The target was coenzyme F420:L-glutamate ligase, or possibly one domain of it. The binding site combined a helical surface with loops from near both ends of the chain, and was approached by a 92-residue minibinder. Structures and binding effects were all computed, so experiments might show something different.

Target sequence: MDLVEAMRTQGTCRYFQDREVPDDVLFRAFDSARFGPQGGNRQPVRFIVVRDKQKRQALKDWYIGPWRAYLAGIGSGEVRAGALDKTVQAADYFAEHLEEVPALVVVCAEVDGLHPTDAGLGRISVVGGGSIYPIVQNFLLAARAEGLGTALTTLLCISEPQVKELLNVPDGFITAATIAVGWPLNPFPTKLTRMEVSDMVRVDGFDGRSLSRD

Starting binder: ETIRERPFRWHARRILTNPEFIEAFIAALADGSISKFFALGNDDDDDDDDDDDDDANIAMFLEIFLEVFEEHPEYKSFYTDEQAEELLRLLQ

Backbone model:
């Protein structure tokens, strides 16, 4: 599959076929993903592929409470329009059927392998994720290249102690995401809406000229 | 297609059993904005020339919605007789 095509058509998939994802398909996707950049080549990321029905149900049970609270909190007048929004409808279906997703991939990271160089700045530290999420994104792209749909969620991170107990995750590891993986029910998107490059990219300063083709 | 029937039936029941959802659904049907509120694909919008596929999915969902509406008269506790009449008018 062409790389740029995968990058431009990898949307979030929240509707899946009732069809297993074979181990060899997942293996190829992880074999590509493990080459994502990371600090010092420390390789702190571990993936847990959750296929077991009871464990998927447990993950759903911890996911659904926070999700329903979020949905209920969108606001009364806005709930009417927002609740029928295409993305919100898909997210609600996904939450209510999380246990039916063929594979749930829990992303763990060894804390000692993270180097949050921004931790002393007095604002939310984000740099520790720089050794996690590039590899996660490589996995999403590799899955797309295999014809798999994915959905990345961080909502289960709220329930990290319970997830770690369920999956026997050792002390010294954190949970960083959960990825739903399956064969998509619908065709992949042909176009995704993003802000223009000229609005996103500046030259030589935040007040500098826009980057343009010409 | 039978693979999509289960999610569409679930969404139909979700709308019919929630007064705020059914109110918003009727409004969207009436003003022609329904195409942006269905779960027709993955994440994000689709504004290319694939509108024919979206139209077919919308038609299938509306047919299934009407089936669920007619098969479940017990859902009447979630909407008014006026809303039921308006739904039937808009779906035909």
């Amino acid at each position: 599959m062409d790389l740029v095509e995968a990058m431009r058509t990898q949307g979030t998939c929240r509707y899946f076929q009732d069809r297993e994802v074979p181990d060899d398909v997942l293996f190829r996707a992880f074999d590509s993903a493990r080459f994502g950049p990371q600090g010092g080549n420390r390789q702190p990321v571990r993936f847990i592929v959750v296929r077991d029905k009871q464990k998927r149900q447990a993950l759903k049970d911890w996911y659904i409470g926070p999700w329903r609270a979020y949905l209920a909190g969108i606001g009364s007048g806005e709930v009417r329009a927002g609740a029928l929004d295409k993305t919100v409808q898909a997210a609600d279906y996904f939450a209510e059927h999380l246990e039916e997703v063929p594979a749930l991939v829990v992303v763990c990271a060894e804390v000692d392998g993270l180097h949050p160089t921004d931790a002393g700045l007095g604002r939310i530290s984000v740099v520790g994720g720089g050794s996690i999420y590039p590899i996660v994104q490589n996995f999403l792209l590799a899955a797309r290249a295999e014809g798999l749909g994915t959905a990345l969620t961080t909502l289960l991170c709220i329930s990290e102690p319970q997830v770690k107990e369920l999956l026997n995750v050792p002390d010294g590891f954190i949970t960083a995401a959960t990825i739903a993986v399956g064969w998509p029910l619908n065709p992949f998107p042909t176009k995704l809406t993003r802000m223009e490059v000229s609005d996103m990219v500046r030259v030589d300063g935040f007040d500098g000229r826009s980057l343009s083709r010409d | 297609e039978t693979i999509r029937e289960r999610p569409f039936r679930w969404h139909a029941r979700r709308i019919l059993t929630n007064p705020e959802f059914i109110e918003a659904f009727i409004a969207a049907l009436a003003d022609g904005s329904i195409s942006k509120f269905f779960a027709l694909g993955n994440d994000d919008d689709d504004d290319d020339d694939d509108d024919d596929d979206d139209d077919a999915n919308i038609a299938m969902f509306l047919e299934i919605f009407l089936e669920v509406f007619e098969e479940h008269p017990e859902y009447k506790s979630f909407y008014t007789d006026e809303q039921a009449e308006e739904l039937l008018r808009l779906l035909q």

Each mutant was built on, and compared with, the template: the best design up to that point.

## Mutant 1: position 37

Phenylalanine 37, in the binder's third helix, lay against the target's Leu84 and Asp85. Its mutation to valine was predicted to be beneficial and entered the template. Val37 kept only the Leu84 contact, while binder Phe21 also reached that leucine, perhaps because the smaller side chain made room.

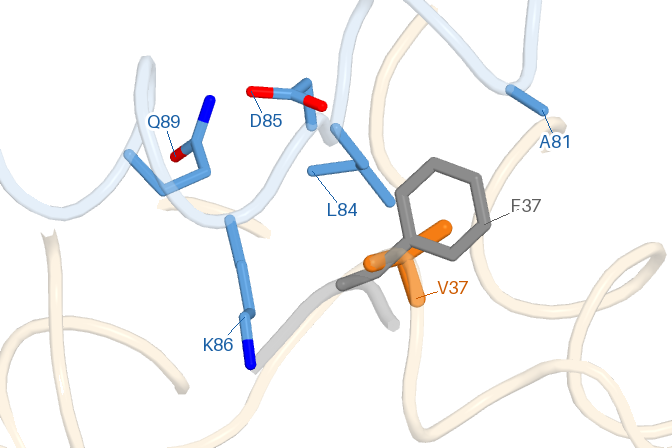
Phenylalanine 37 to valine near target Leu84 and Asp85, with the old side chain gray, the new orange and target residues blue. In every panel, a dashed line is a polar contact in that particular model; the discussion ignores those that don't recur across predictions.

## Mutant 2: positions 40 and 42

Two binder loop mutations were combined: leucine 40 to glycine and asparagine 42 to aspartate. The leucine had contacted target Tyr15 and Asn186, and the asparagine Pro189. Predicted binding was essentially unchanged, and the template stayed. Both new residues hydrogen-bonded to Tyr15, and Asp42 also to target Arg14 and Asn186, possibly offsetting the lost packing.

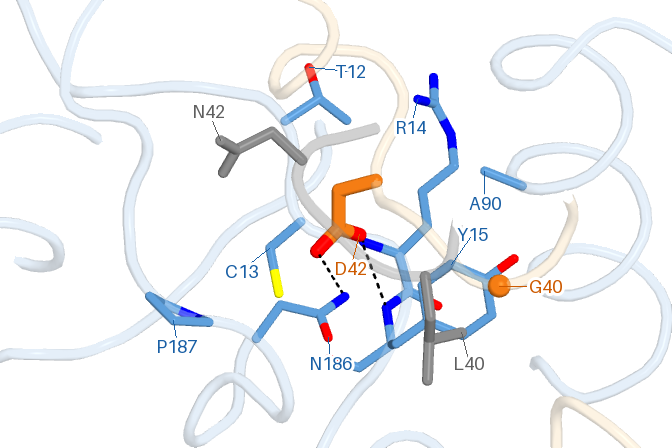
Leucine 40 to glycine and asparagine 42 to aspartate, near target Arg14, Tyr15 and Asn186.

## Mutant 3: position 37

Valine 37, resting on target Leu84, was changed to leucine. The mutant was less likely to bind, by the model, and could not be placed reliably. Leucine's longer, differently branched side chain may have fitted this spot less well.

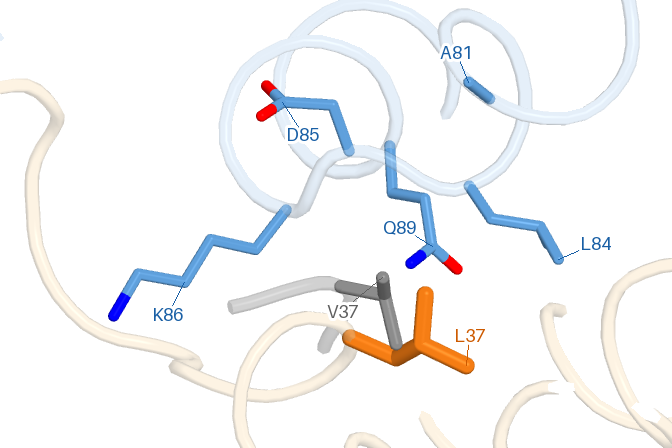
Valine 37 to leucine, near target Leu84 and Gln89.

## Mutant 4: positions 6 and 46

Arginine 6 to alanine was paired with aspartate 46 to glutamate. The arginine, in the first helix, had formed a salt bridge with target Glu100, whereas the loop aspartate only grazed Thr193. Predicted binding was weaker, with no dependable pose. Losing the charge pair was a plausible but unisolated cause.

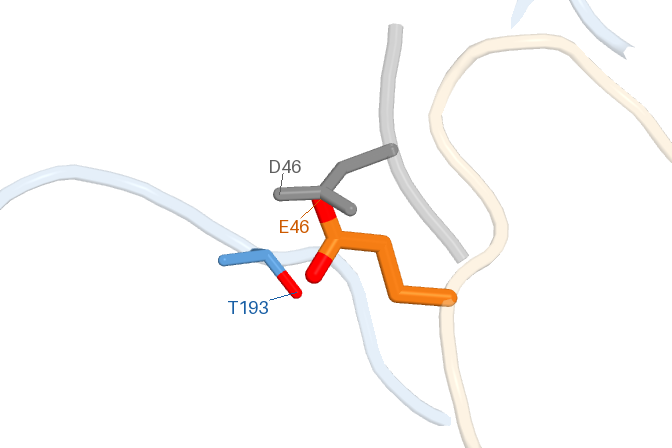
Aspartate 46 to glutamate near target Thr193, overlaid on the earlier pose.

## Mutant 5: positions 11 and 14

The first helix received histidine 11 to lysine and arginine 14 to glutamine. The histidine had hydrogen-bonded to target Tyr15 and leaned on Gln89 and Tyr93; the arginine had paired with Asp92. This mutant was predicted to bind far more weakly, and its placement was uncertain. Removing both a polar ring and a salt bridge probably deprived the helix of anchorage.

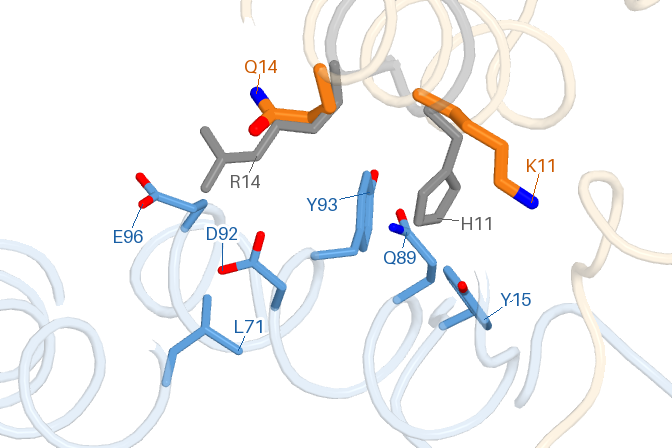
Histidine 11 to lysine and arginine 14 to glutamine, near target Tyr15, Gln89, Asp92 and Tyr93.

## Mutant 6: positions 11 and 40

Histidine 11 to tryptophan accompanied leucine 40 to asparagine, altering two residues that touched target Tyr15. The pair was predicted to be deleterious, and no convincing complex emerged. Tryptophan may have been too bulky for the histidine's niche, although the asparagine could have contributed.

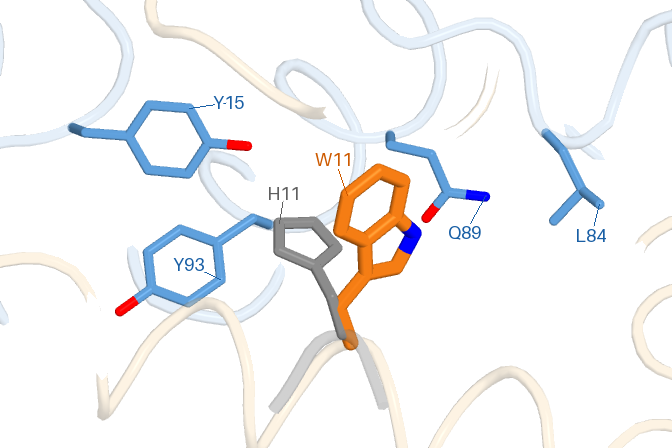
Histidine 11 to tryptophan, near target Tyr15, Gln89 and Tyr93.

## Mutant 7: positions 7 and 40

Proline 7 to valine was combined with leucine 40 to glycine. The proline had sat against target Tyr15 and Tyr93, and the leucine against Tyr15 and Asn186. Predicted binding was much stronger, and this became the template.

Val7 retained both tyrosine contacts, and the Gly40 backbone hydrogen-bonded to Tyr15 and Asn186. Binder Ile3, Arg4 and Ser35 gained contacts with Asp18, Leu185 and Lys86, respectively, while Arg6 lost Glu100. Valine may have regularized the helix by restoring a backbone amide hydrogen, and glycine may have let the loop settle closer; neither was tested alone.

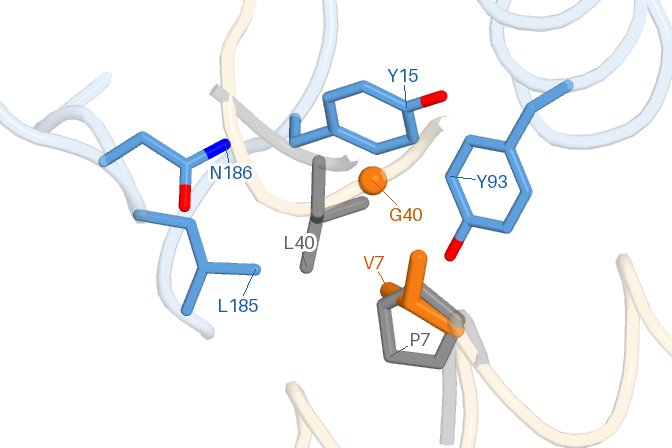
Proline 7 to valine and leucine 40 to glycine, near target Tyr15, Tyr93 and Asn186.

## Mutant 8: positions 37 and 45

Valine 37 to alanine came with aspartate 45 to phenylalanine. The valine had contacted target Leu84 and Gln89, and the loop aspartate had paired with target Arg14. The model judged binding far less likely and found no trustworthy pose. Alanine may have been too small to cover Leu84, or phenylalanine unsuited to its charged surroundings.

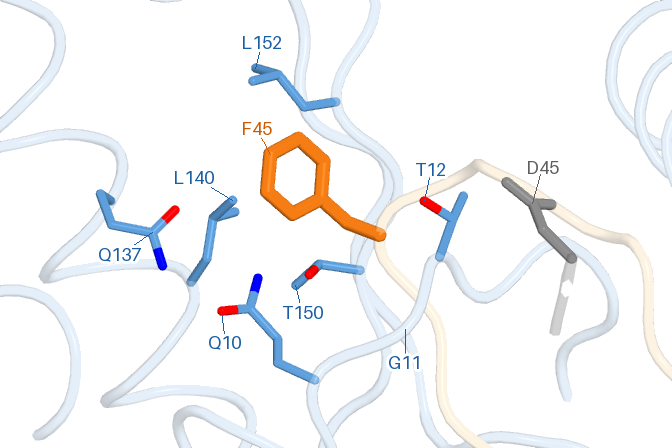
Aspartate 45 to phenylalanine, overlaid on the earlier pose near target Gly11 and Thr12.

## Mutant 9: positions 21 and 45

Phenylalanine 21 to tyrosine, in the second helix facing target Ala83 and Leu84, was joined by aspartate 45 to arginine, at the partner of target Arg14. The combination was predicted to be neutral and was not retained. Tyr21 preserved the packing, while Arg45 merely brushed Lys191 and Thr193. Binder Asp43 took over the salt bridge, which may explain why the charge reversal was tolerated.

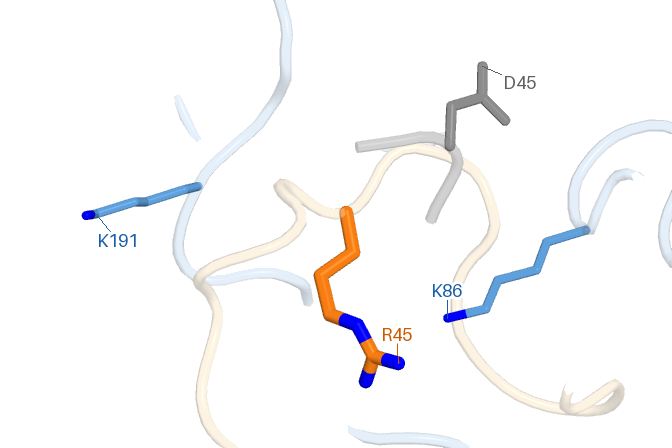
Aspartate 45 to arginine near target Lys86 and Lys191, with the old binder overlaid on the new pose.

## Mutant 10: position 42

Asparagine 42, in marginal contact with target Tyr15 and Asn186, was changed to aspartate alone. Predicted binding was weaker. Asp42 only skimmed Lys86, Asn186 and Pro187, so the added charge apparently found no firm partner.

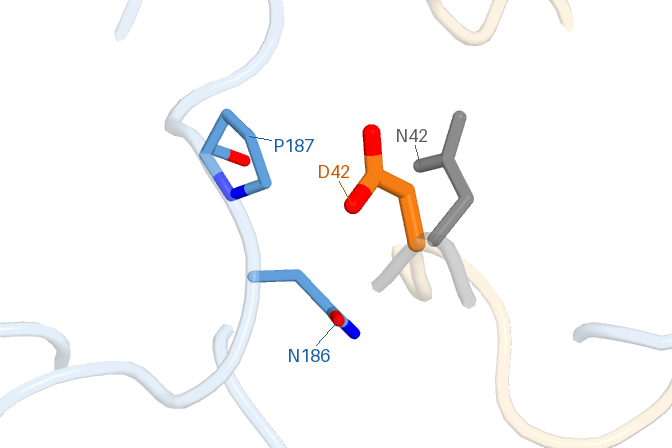
Asparagine 42 to aspartate, near target Asn186 and Pro187.

## Mutant 11: positions 37 and 43

Valine 37 to methionine, beside target Leu84, was paired with aspartate 43 to threonine. The loop aspartate had contacted Cys13 and hydrogen-bonded to the Tyr15 backbone. These mutations were predicted to be strongly deleterious. Met37 still reached Leu84, but Thr43 made no lasting contact, the binder shifted, and its Phe25 left Leu84. Either a longer side chain at 37 or a detached loop could have been responsible.

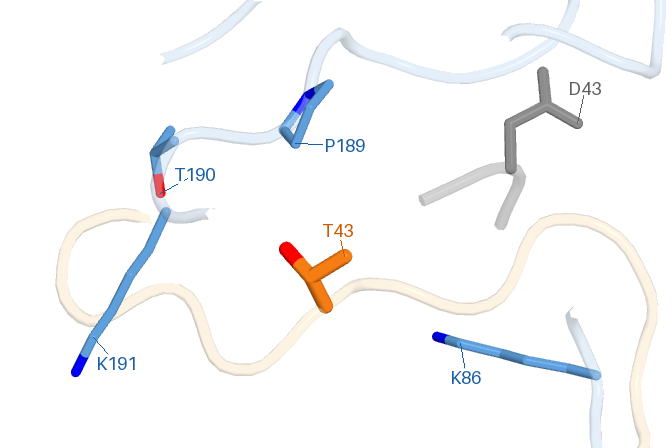
Aspartate 43 to threonine near target Pro189 and Lys191, with the old binder overlaid on the new pose.

## Mutant 12: positions 40 and 41

Glycine 40 to leucine and glycine 41 to serine were introduced together. The former glycine had hydrogen-bonded to target Tyr15 and Asn186; the latter hardly touched Asn186. The mutant was predicted to bind more weakly. Both replacements made only glancing contacts and the Gly40 bonds disappeared, suggesting that the loop needed glycine's conformational freedom.

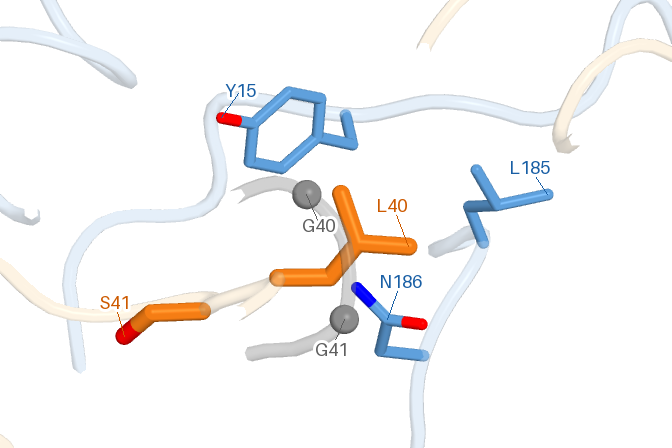
Glycine 40 to leucine and glycine 41 to serine, near target Tyr15 and Asn186.

## Mutant 13: positions 39 and 42

Alanine 39 to proline, at a loop residue resting on target Gln89, was combined with asparagine 42 to aspartate, at the edge of Tyr15 and Asn186. The mutant was predicted to bind more tightly and became the template.

Pro39 scarcely met Gln89, but Asp42 lay against target Cys13 and hydrogen-bonded to Asn186 and the backbone of Arg14 and Tyr15. Since this aspartate alone had been unfavorable, proline may have stiffened the loop in a shape that presented the carboxylate to those backbone amides.

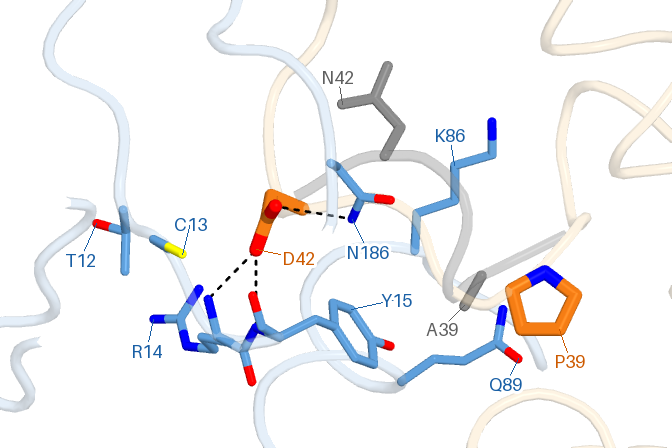
Alanine 39 to proline and asparagine 42 to aspartate, near target Arg14, Tyr15, Gln89 and Asn186.

## Mutant 14: positions 21 and 41

Phenylalanine 21 to methionine, over target Ala83 and Leu84, accompanied glycine 41 to serine, which lay loosely by Tyr15, Ala90 and Asn186. Predicted binding barely changed, and the template stood. Met21 kept the hydrophobic contacts and added Gln89, while Ser41 remained peripheral. This tolerance pointed to position 40 as the likelier source of the loss in mutant 12.

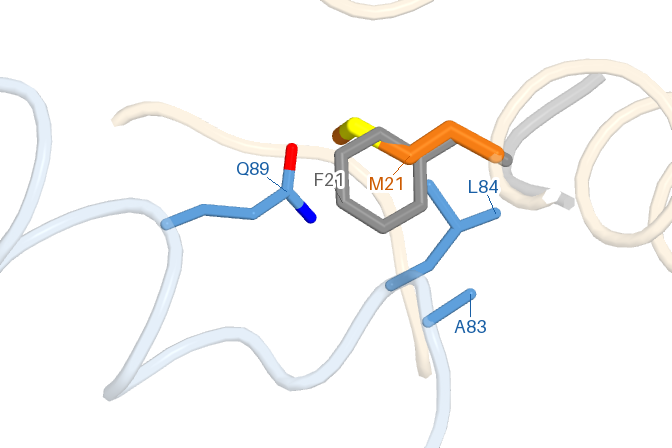
Phenylalanine 21 to methionine, near target Ala83, Leu84 and Gln89.

## Mutant 15: position 4

Arginine 4, in the first helix, hydrogen-bonded to target Asn186 and the Leu185 backbone while lying along Leu185. Its mutation to leucine was predicted to be deleterious. Leu4 kept the packing but neither bond, and binder Asp42 also lost Asn186. Hydrophobic contact apparently could not replace the polar network.

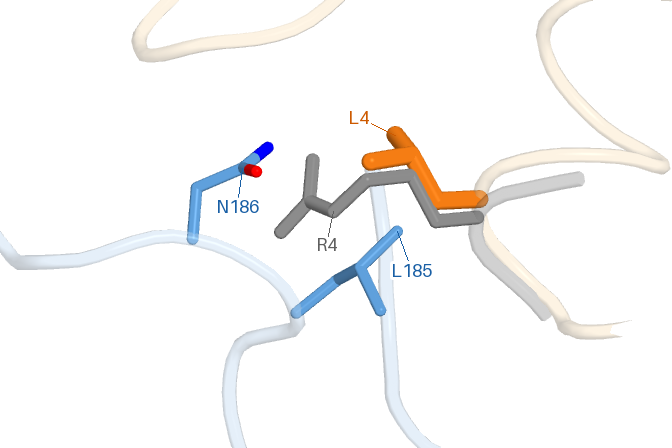
Arginine 4 to leucine, near target Leu185 and Asn186.

## Mutant 16: positions 39 and 45

Proline 39 to tryptophan was paired with aspartate 45 to asparagine. The proline had grazed target Gln89, and the aspartate had rested on Thr193. Binding was less likely, by the model. Trp39 settled against Gln89, but Asn45 only brushed Lys191 and Leu192, and binder His11, Glu20 and Ser35 each lost a contact. Loss of proline's rigidity was one possible explanation.

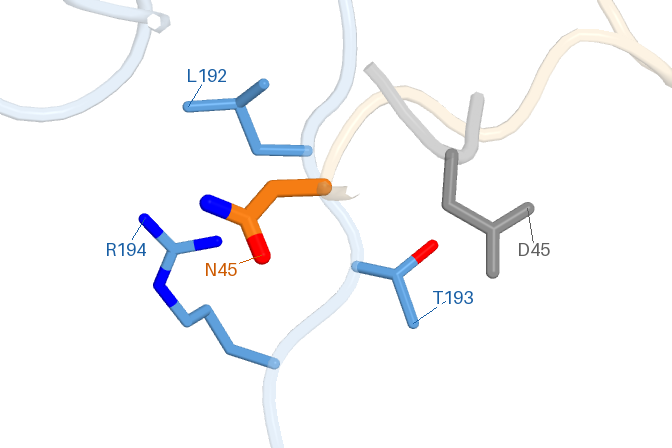
Aspartate 45 to asparagine near target Leu192 and Thr193, with the old binder overlaid on the new pose.

## The preferred interface

Mutant 13 was the best design, with a confidently modelled interface and much stronger predicted binding than the start. It carried Val7, Val37, Pro39, Gly40 and Asp42.

Final binder: ETIRERVFRWHARRILTNPEFIEAFIAALADGSISKVFPGGDDDDDDDDDDDDDDANIAMFLEIFLEVFEEHPEYKSFYTDEQAEELLRLLQ

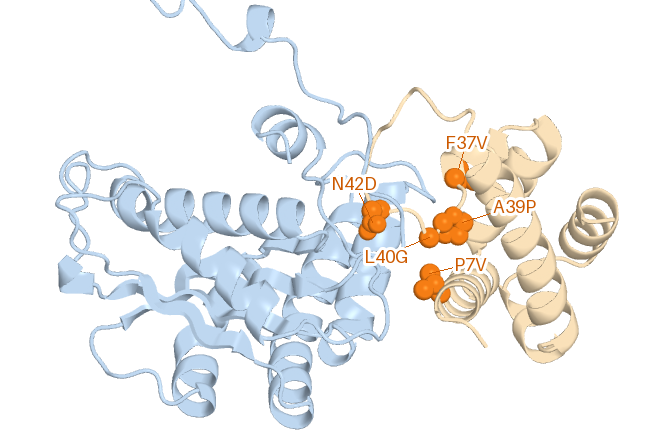
The final complex, with the target pale blue, the binder pale orange and side chains differing from the start as orange spheres.

The predictions favored a first helix with Val7, Trp10 and His11 gathered around target Tyr93, flanked by binder Arg4 bonding to Leu185 and Asn186 and binder Arg14 pairing with Asp92. Target Leu84 was best covered by hydrophobic side chains: Phe25, a compact valine at 37, and phenylalanine, tyrosine or methionine at 21. In the binder loop, the model preferred Pro39, Gly40 and Asp42 together, followed by Asp43 to pair with target Arg14.

The predictions argued against larger side chains at 37, leucine at 4, and Asp42 without Pro39. Replacing His11, Gly40 or Asp43, or trimming Val37 to alanine, also appeared worth avoiding, although that evidence came only from double mutants.